# Editing a minibinder against a DUF1857 family protein

The starting design is a 68-residue minibinder that meets its target, a DUF1857 family protein from Hyphomicrobiales, through two helices and the loop between them.

Target sequence: MTAEIHVRYSPDDEWLGQLVATVKSGTFSGTSSAWFDRQAVKDGFINTRREFPISAASPPVIQGGFWDRDRKGILEQCHLRIAVRPYNVRGELLVVVDLATESRTNPDRDQQQSVTVRFLTEYGNLDTFAAEFEQVLDGQRERATLLGSKT

Starting design: MPEIIKTEIEGVKFEVDAGSVENVERVLEQIKEEFSGTNDHNMSNVAYQYRELKRILRILLRRRGLIQ

Modelled complex:
Amino acid sequence: MTAEIHVRYSPDDEWLGQLVATVKSGTFSGTSSAWFDRQAVKDGFINTRREFPISAASPPVIQGGFWDRDRKGILEQCHLRIAVRPYNVRGELLVVVDLATESRTNPDRDQQQSVTVRFLTEYGNLDTFAAEFEQVLDGQRERATLLGSKT
Amino acid sequence: MPEIIKTEIEGVKFEVDAGSVENVERVLEQIKEEFSGTNDHNMSNVAYQYRELKRILRILLRRRGLIQ
């Protein structure tokens, strides 16, 4: 069994676009989307990943949703998060994926759907994903895939 | 002749003259400058409101014959 993430990007213009992420791991799967500043995704995930080794203190992350108005840096409702951090000394990486539908009011929160998937990957798979993802953000590729490690 | 549209995106107020292509472009750039460079804003809300504003402004400019 191998977990995987797929991402697609639909630009509105040179600044804004919609990321759609799908995750599958065994019988757990989900899809969600969020809007992003395209260049800030590059800076916050793709360019940070280029530094080796990946730092647990400042790991590469993509995250979006509704941020807390009063507490800076607090993501009150996450709609899409992909984060990668060191797992062990053997070079395995932990991927954490949080996907959720958007909920705007208290009555609608009871109907929110969400999935959290965690899986191990390796630098080779992350390197491939980062290259594909940059092409996706640049409009040169439809989909980027991050594969988990084989069992 | 001016046609002033007042709007608010994620708590920040903007005022645009829909009778001036130059003012529309300037204000759309101001919105971008306010929210770009990070994804620590409610960017889905920014995108929803920004795209709706662009749609409305395009309609108003077309009505005046200022764009196709």

The binder's Lys32, Phe35, Ser36, Met43 and Tyr50 gather around target Trp15. The connecting loop hydrogen-bonds to target Asp37 and Trp67. Helix 2 runs across target Trp35, with its Arg51 and Lys54 reaching the acidic patch of target Asp12 and Asp13.

All structures and binding effects here are model predictions, and experiments might show something different. Each candidate is built on the baseline, the best design so far, and compared with it.

## D40A + R51K

Binder loop residue Asp40 grazes target Trp67, while Arg51 in helix 2 lies against target Trp35 and forms a salt bridge with target Asp12. The predicted call on D40A + R51K is reduced binding.

Lys51 keeps arginine's contacts, but Ala40 makes no lasting contact, and neighboring Asn39 lets go of target Phe36 and Asp37. A disturbed loop is a plausible cause, though the edits are not separated.

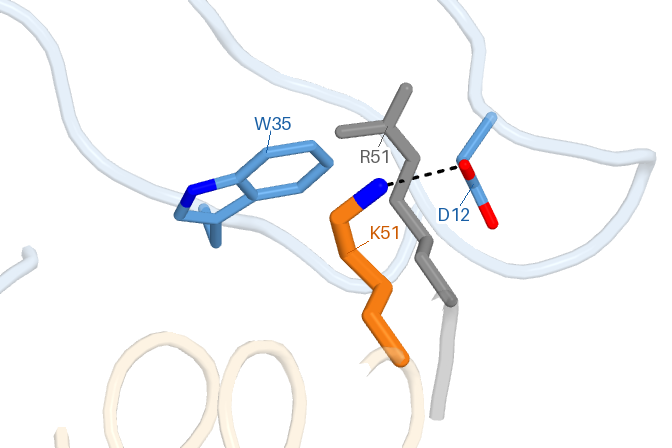
R51K beside target Asp12 and Trp35, with the old side chain gray, the new one orange and target residues blue. Throughout, dashed lines are the polar contacts of just the one model drawn; the text goes by what most predictions agree on, which may be fewer bonds.

## F35G + M43R

Phe35 in the binder's helix 1 and Met43 in helix 2 both rest against target Trp15. With F35G + M43R, predicted binding appears greatly diminished.

The model cannot place this binder reliably. Glycine removes an aromatic ring and tends to weaken helices, and arginine brings charge to a nonpolar contact, so either could be responsible.

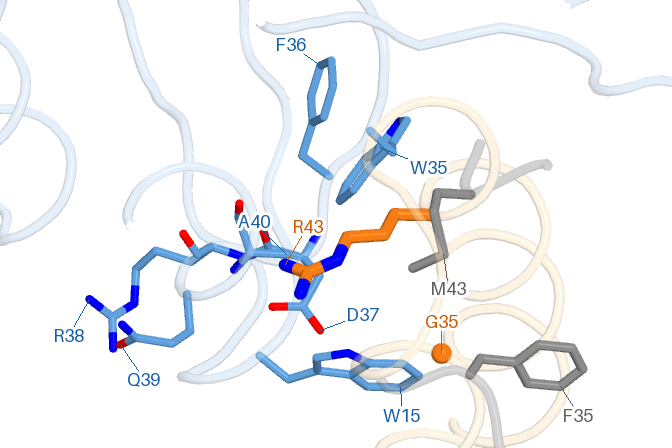
F35G + M43R laid onto the baseline's pose, near target Trp15, Trp35, Phe36 and Asp37.

## D40E + S44D

Binder Asp40 only brushes target Trp67, and Ser44 in helix 2 touches target Trp35 and hydrogen-bonds to its backbone. When D40E + S44D is modeled, the complex is stabilized, and both edits enter the baseline.

Glu40 settles against target Trp67, perhaps thanks to its extra methylene. Asp44 keeps serine's contacts despite the like charge of target Glu102 nearby. Binder Met43 moves from target Trp15 to Trp35 and Asp37, while binder Tyr48 loses target Trp35 and Glu102. Neither edit can be credited alone.

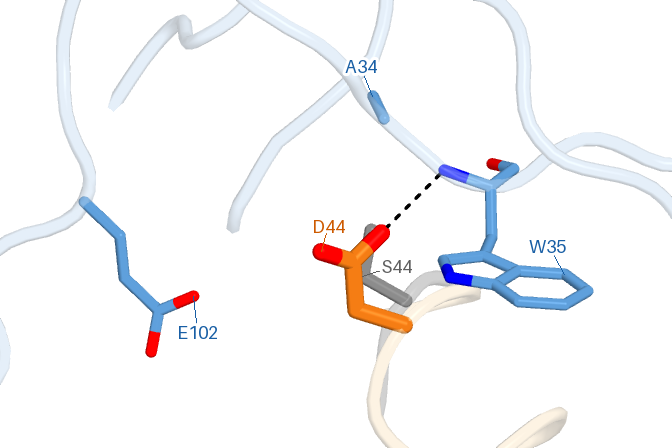
S44D beside target Ala34, Trp35 and Glu102.

## E40L + R51K

Binder Glu40 now leans on target Trp67, and Arg51 still engages target Asp12 and Trp35. The E40L + R51K variant's predicted engagement fades sharply.

Leu40 finds no stable partner, and Lys51 stays in contact but lacks the salt bridge. Binder Tyr48 regains its earlier contacts, yet Asn39 again releases target Phe36 and Asp37. The repetition suggests that a nonpolar residue at 40 unsettles the loop.

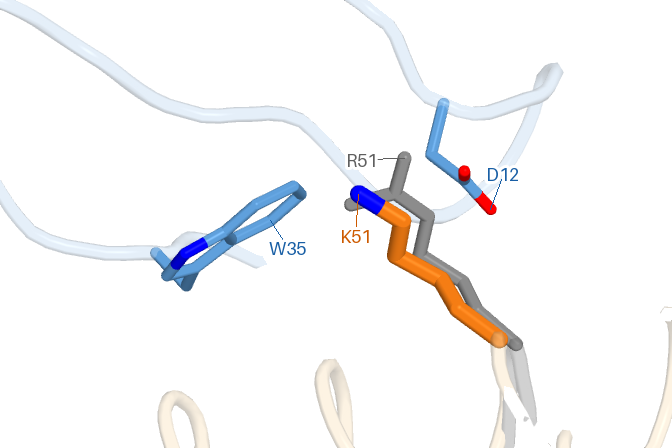
R51K with target Asp12 and Trp35.

## E10W + H41F

Both binder residues sit in loops, Glu10 skimming target Arg69 and His41 skimming target Gly65 and Trp67. In this model, E10W + H41F leaves the binder much worse at binding.

Trp10 lies against target Asp68 and Arg69, Phe41 hardly meets target Trp67, and binder Lys32 loses the salt bridge it makes with target Glu14 in the baseline. These modest changes do not readily explain so large a drop.

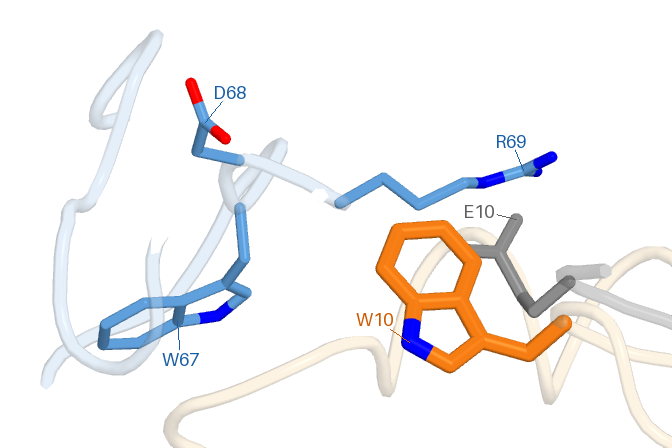
E10W near target Trp67, Asp68 and Arg69.

## E40F + M43T

Binder Glu40 contacts target Trp67, and Met43 spans target Trp35 and Asp37. The prediction for E40F + M43T is greatly reduced binding.

Phe40 only grazes target Trp67, while Thr43 touches target Trp35 and Phe36. New contacts appear elsewhere, but binder Asn39 again loses target Phe36 and Asp37. Alanine, leucine and phenylalanine at 40 all accompany this loss, suggesting that an acidic side chain there helps shape the loop.

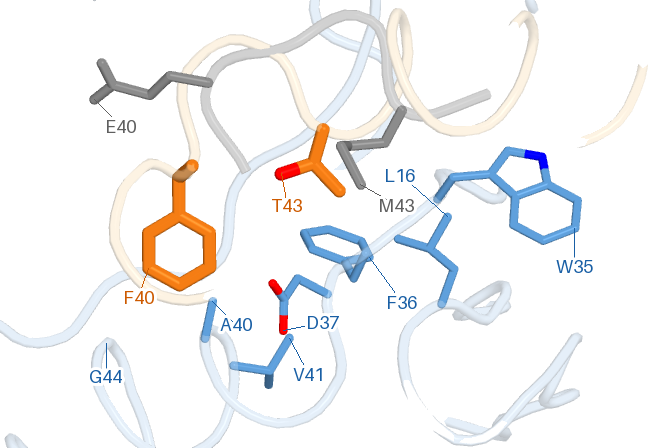
E40F + M43T near target Leu16, Trp35, Phe36 and Asp37.

## K32A + R51A

Binder Lys32, in helix 1, pairs with target Glu14 and touches Trp15 beside it. Binder Arg51 does likewise with target Asp12 and Trp35. With K32A + R51A, modeled binding appears severely diminished.

No dependable bound arrangement emerges. Alanine offers neither a positive charge nor a long chain to lay against tryptophan, and losing these on both helices may be too much.

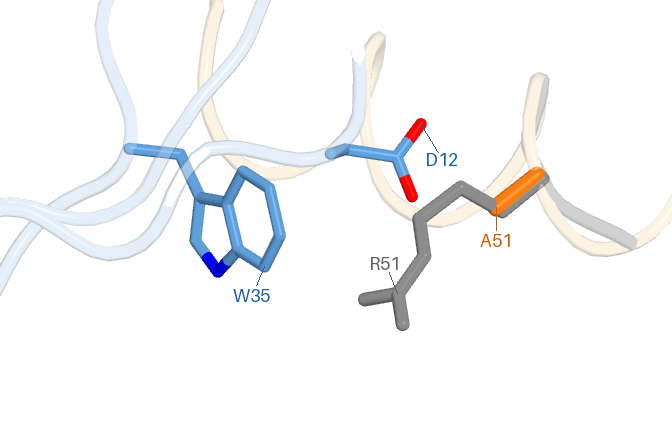
R51A overlaid on the baseline's pose, with target Asp12 and Trp35.

## K32R + A47R

Binder Lys32 contacts target Glu14 and Trp15, and little Ala47 in helix 2 sits against target Trp35. When K32R + A47R is modeled, the complex is destabilized.

Arg32 keeps target Trp15 but not the salt bridge, and Arg47 reaches target Asp12, Leu16 and Trp35. Binder Asp44 gains a salt bridge to target Arg104 but loses its hydrogen bond to target Trp35, a residue that binder Arg51 also leaves. The bulk at 47 may be displacing its neighbors.

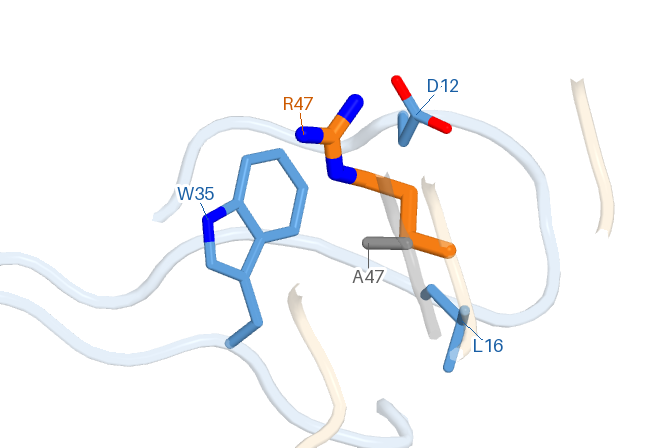
A47R among target Asp12, Leu16 and Trp35.

## N42Y + D44F

Asn42 in the binder's loop touches target Phe66, and Asp44 hydrogen-bonds to the backbone of target Trp35. The N42Y + D44F variant's engagement is predicted to fall steeply.

Its placement is uncertain, so new contacts cannot be read. Phenylalanine cannot supply the side-chain hydrogen bond, and two large rings may not fit where compact polar groups sat.

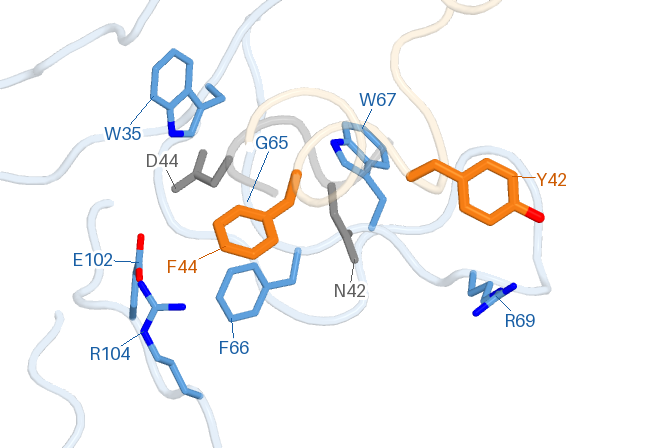
N42Y + D44F near target Trp35, Phe66, Trp67, Glu102 and Arg104.

## F35H + M43K

Binder Phe35 rests on target Trp15, and Met43 on target Trp35 and Asp37. In this model, F35H + M43K makes the binder far worse at binding.

As with the earlier edits to this pair, no convincing complex forms. Both candidates remove hydrophobic side chains and put a positive charge at 43, so at least one of these positions probably needs to stay nonpolar.

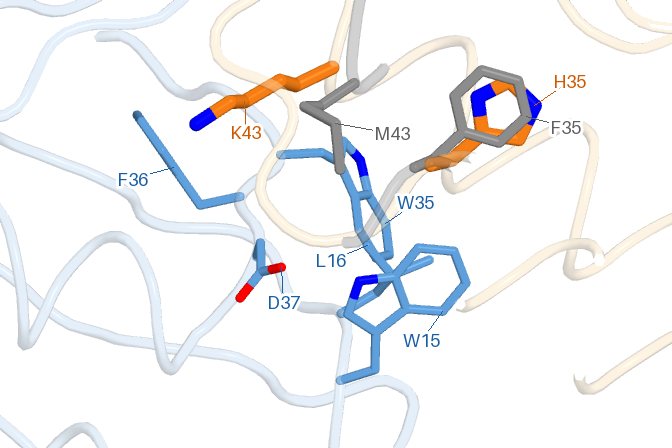
F35H + M43K placed on the baseline's pose, beside target Trp15, Leu16, Trp35 and Asp37.

## H41R + R51N

Binder His41 lightly contacts target Gly65 and Trp67, while Arg51 pairs with target Asp12 and touches target Trp35. The predicted call on H41R + R51N is essentially no change in binding, and the baseline stays.

Arg41 remains peripheral, Asn51 scarcely reaches target Asp12, and binder Met43 loses target Asp37. The salt bridge at 51 thus looks dispensable, unless Arg41 compensates. That cautions against blaming position 51 alone for earlier losses.

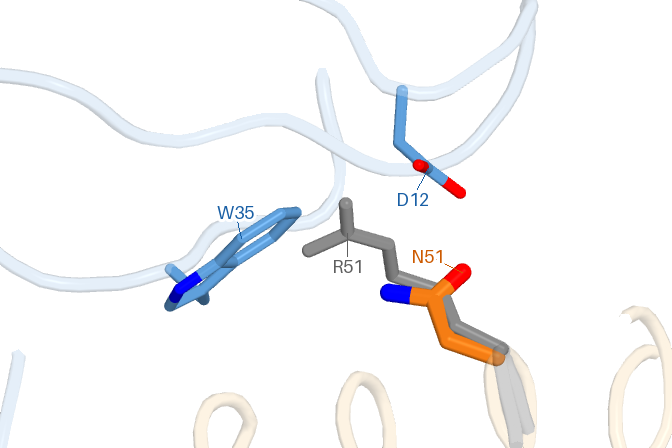
R51N beside target Asp12 and Trp35.

## K32R + R64L

Binder Lys32 engages target Glu14 and Trp15, whereas Arg64, far along helix 2, has no persistent target contact. With K32R + R64L, predicted binding appears enhanced, and both edits are carried forward.

Arg32 keeps lysine's contacts, Leu64 stays off the interface, and binder Met43 loses target Asp37, so the contacts do not explain the gain. Since K32R also appeared in a weaker candidate, A47R becomes the likelier cause of that loss.

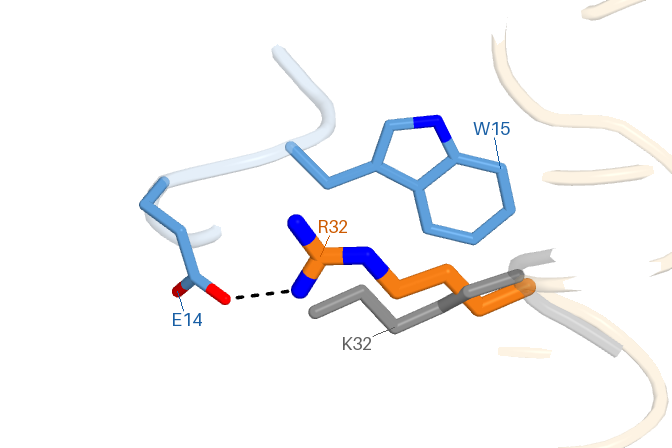
K32R beside target Glu14 and Trp15.

## N39I + H41Y

Binder loop residue Asn39 nestles against target Phe36 and Asp37, hydrogen-bonding to the latter's backbone. Both it and His41 make backbone hydrogen bonds to target Trp67. The N39I + H41Y variant's modeled engagement weakens greatly.

The model settles on no trustworthy placement. Isoleucine lacks asparagine's amide and its branching restricts the backbone, which could spoil the loop's fit, although tyrosine may contribute.

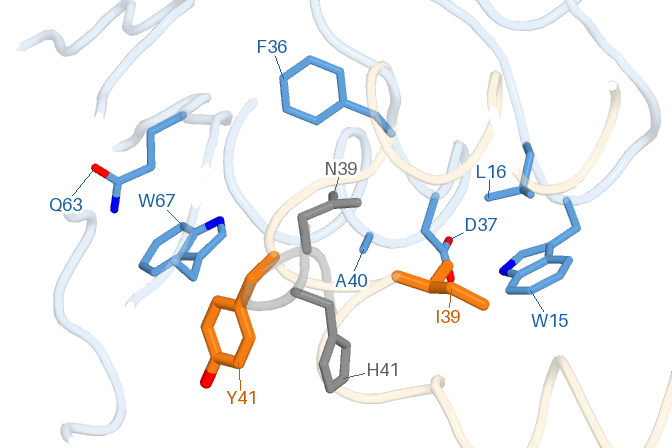
N39I + H41Y laid onto the baseline's pose, near target Phe36, Asp37 and Trp67.

## N45D + R63K

Neither Asn45 nor Arg63, both in binder helix 2, holds a target contact in this baseline, though Asn45 originally hydrogen-bonded to target Arg104. When N45D + R63K is modeled, the complex is stabilized, and this becomes the baseline.

Asp45 forms a salt bridge with target Arg104, while Lys63 remains unengaged. Binder Met43 regains target Asp37, and Ser36 trades a hydrogen bond with target Trp15 for close packing. The new charge pair is the likeliest explanation, though N45D is not tested alone.

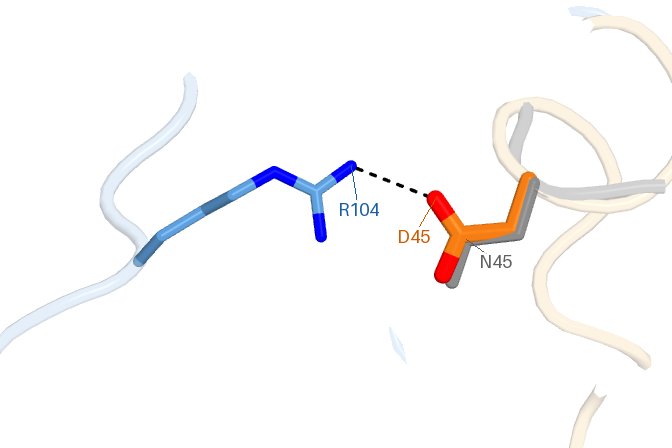
N45D beside target Arg104.

## H41A + D44Y

Binder His41 bonds through its backbone to target Trp67, and Asp44 bonds to the backbone of target Trp35. In this model, H41A + D44Y leaves the binder much poorer at binding.

No reliable complex is available to inspect. Both candidates with an aromatic ring at 44 fare badly, suggesting that the site suits a small polar group, although each carries a second edit.

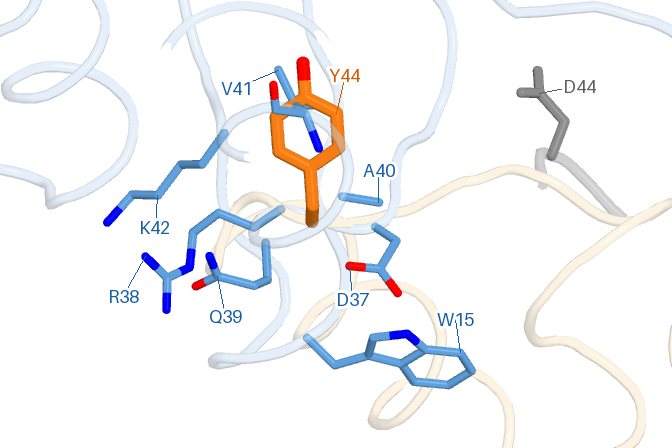
D44Y overlaid on the baseline's pose, with target Trp15 and Asp37 through Lys42.

## R32Q + N42H

Binder Arg32 forms a salt bridge with target Glu14 and lies along target Trp15, while Asn42 meets target Phe66. The prediction for R32Q + N42H is a large reduction in binding.

The binder's position is again unresolved. Glutamine gives up the charge pair, and histidine may fit poorly against target Phe66, but their effects cannot be told apart.

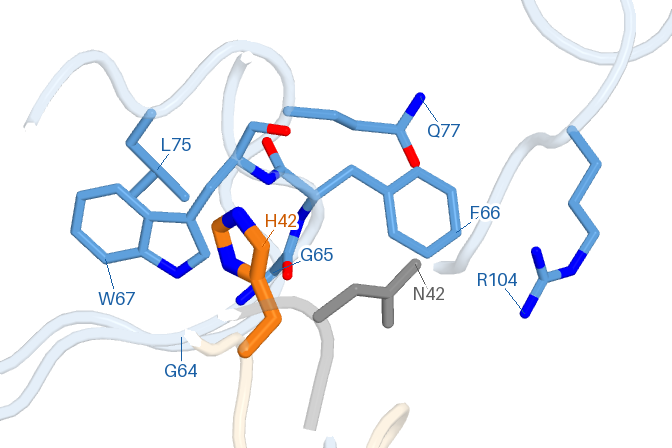
N42H near target Gly65, Phe66, Trp67 and Arg104.

## D40E + S44D + K32R + R64L + N45D + R63K

The best design carries these six edits. It is predicted to bind far better than the start, with a confidently modeled interface.

Final design: MPEIIKTEIEGVKFEVDAGSVENVERVLEQIREEFSGTNEHNMDDVAYQYRELKRILRILLRKLGLIQ

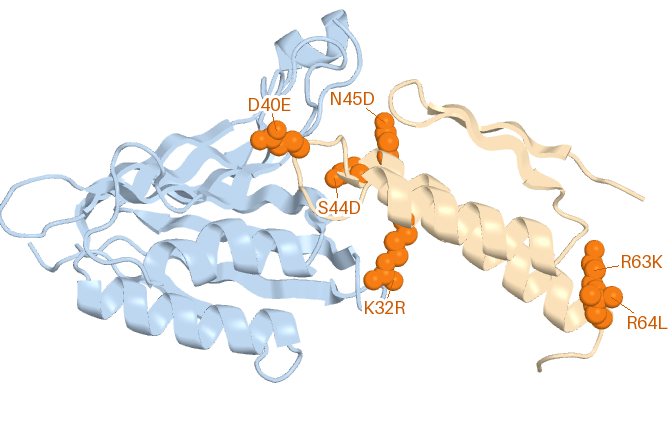
The whole final complex, with the target pale blue, the binder pale orange and side chains that differ from the start as orange spheres.

## What this target wants from a binder

The predictions favor nonpolar cover for the target's tryptophans: binder Phe35, Val46 and Tyr50 against target Trp15, and binder Met43 and a small Ala47 against target Trp35. In the binder's loop, they favor Asn39 for hydrogen bonding, glutamate at 40 beside target Trp67, and compact Asn42 against target Phe66. Binder position 44 suits a small polar side chain that can bond to the backbone of target Trp35.

Around this core, the favored binder charges are positive at 32, facing target Glu14, and negative at 45, facing target Arg104. Binder Arg51 and Lys54 complement the target's Asp12 and Asp13 patch, though Arg51 appears replaceable.

Because every edit came paired, these preferences are inferences. On that footing, the predictions argue against nonpolar residues at 40, rings at 42 or 44, bulk at 47, neutral residues at 32, losing the amide at 39, and giving up the hydrophobic pair at 35 and 43.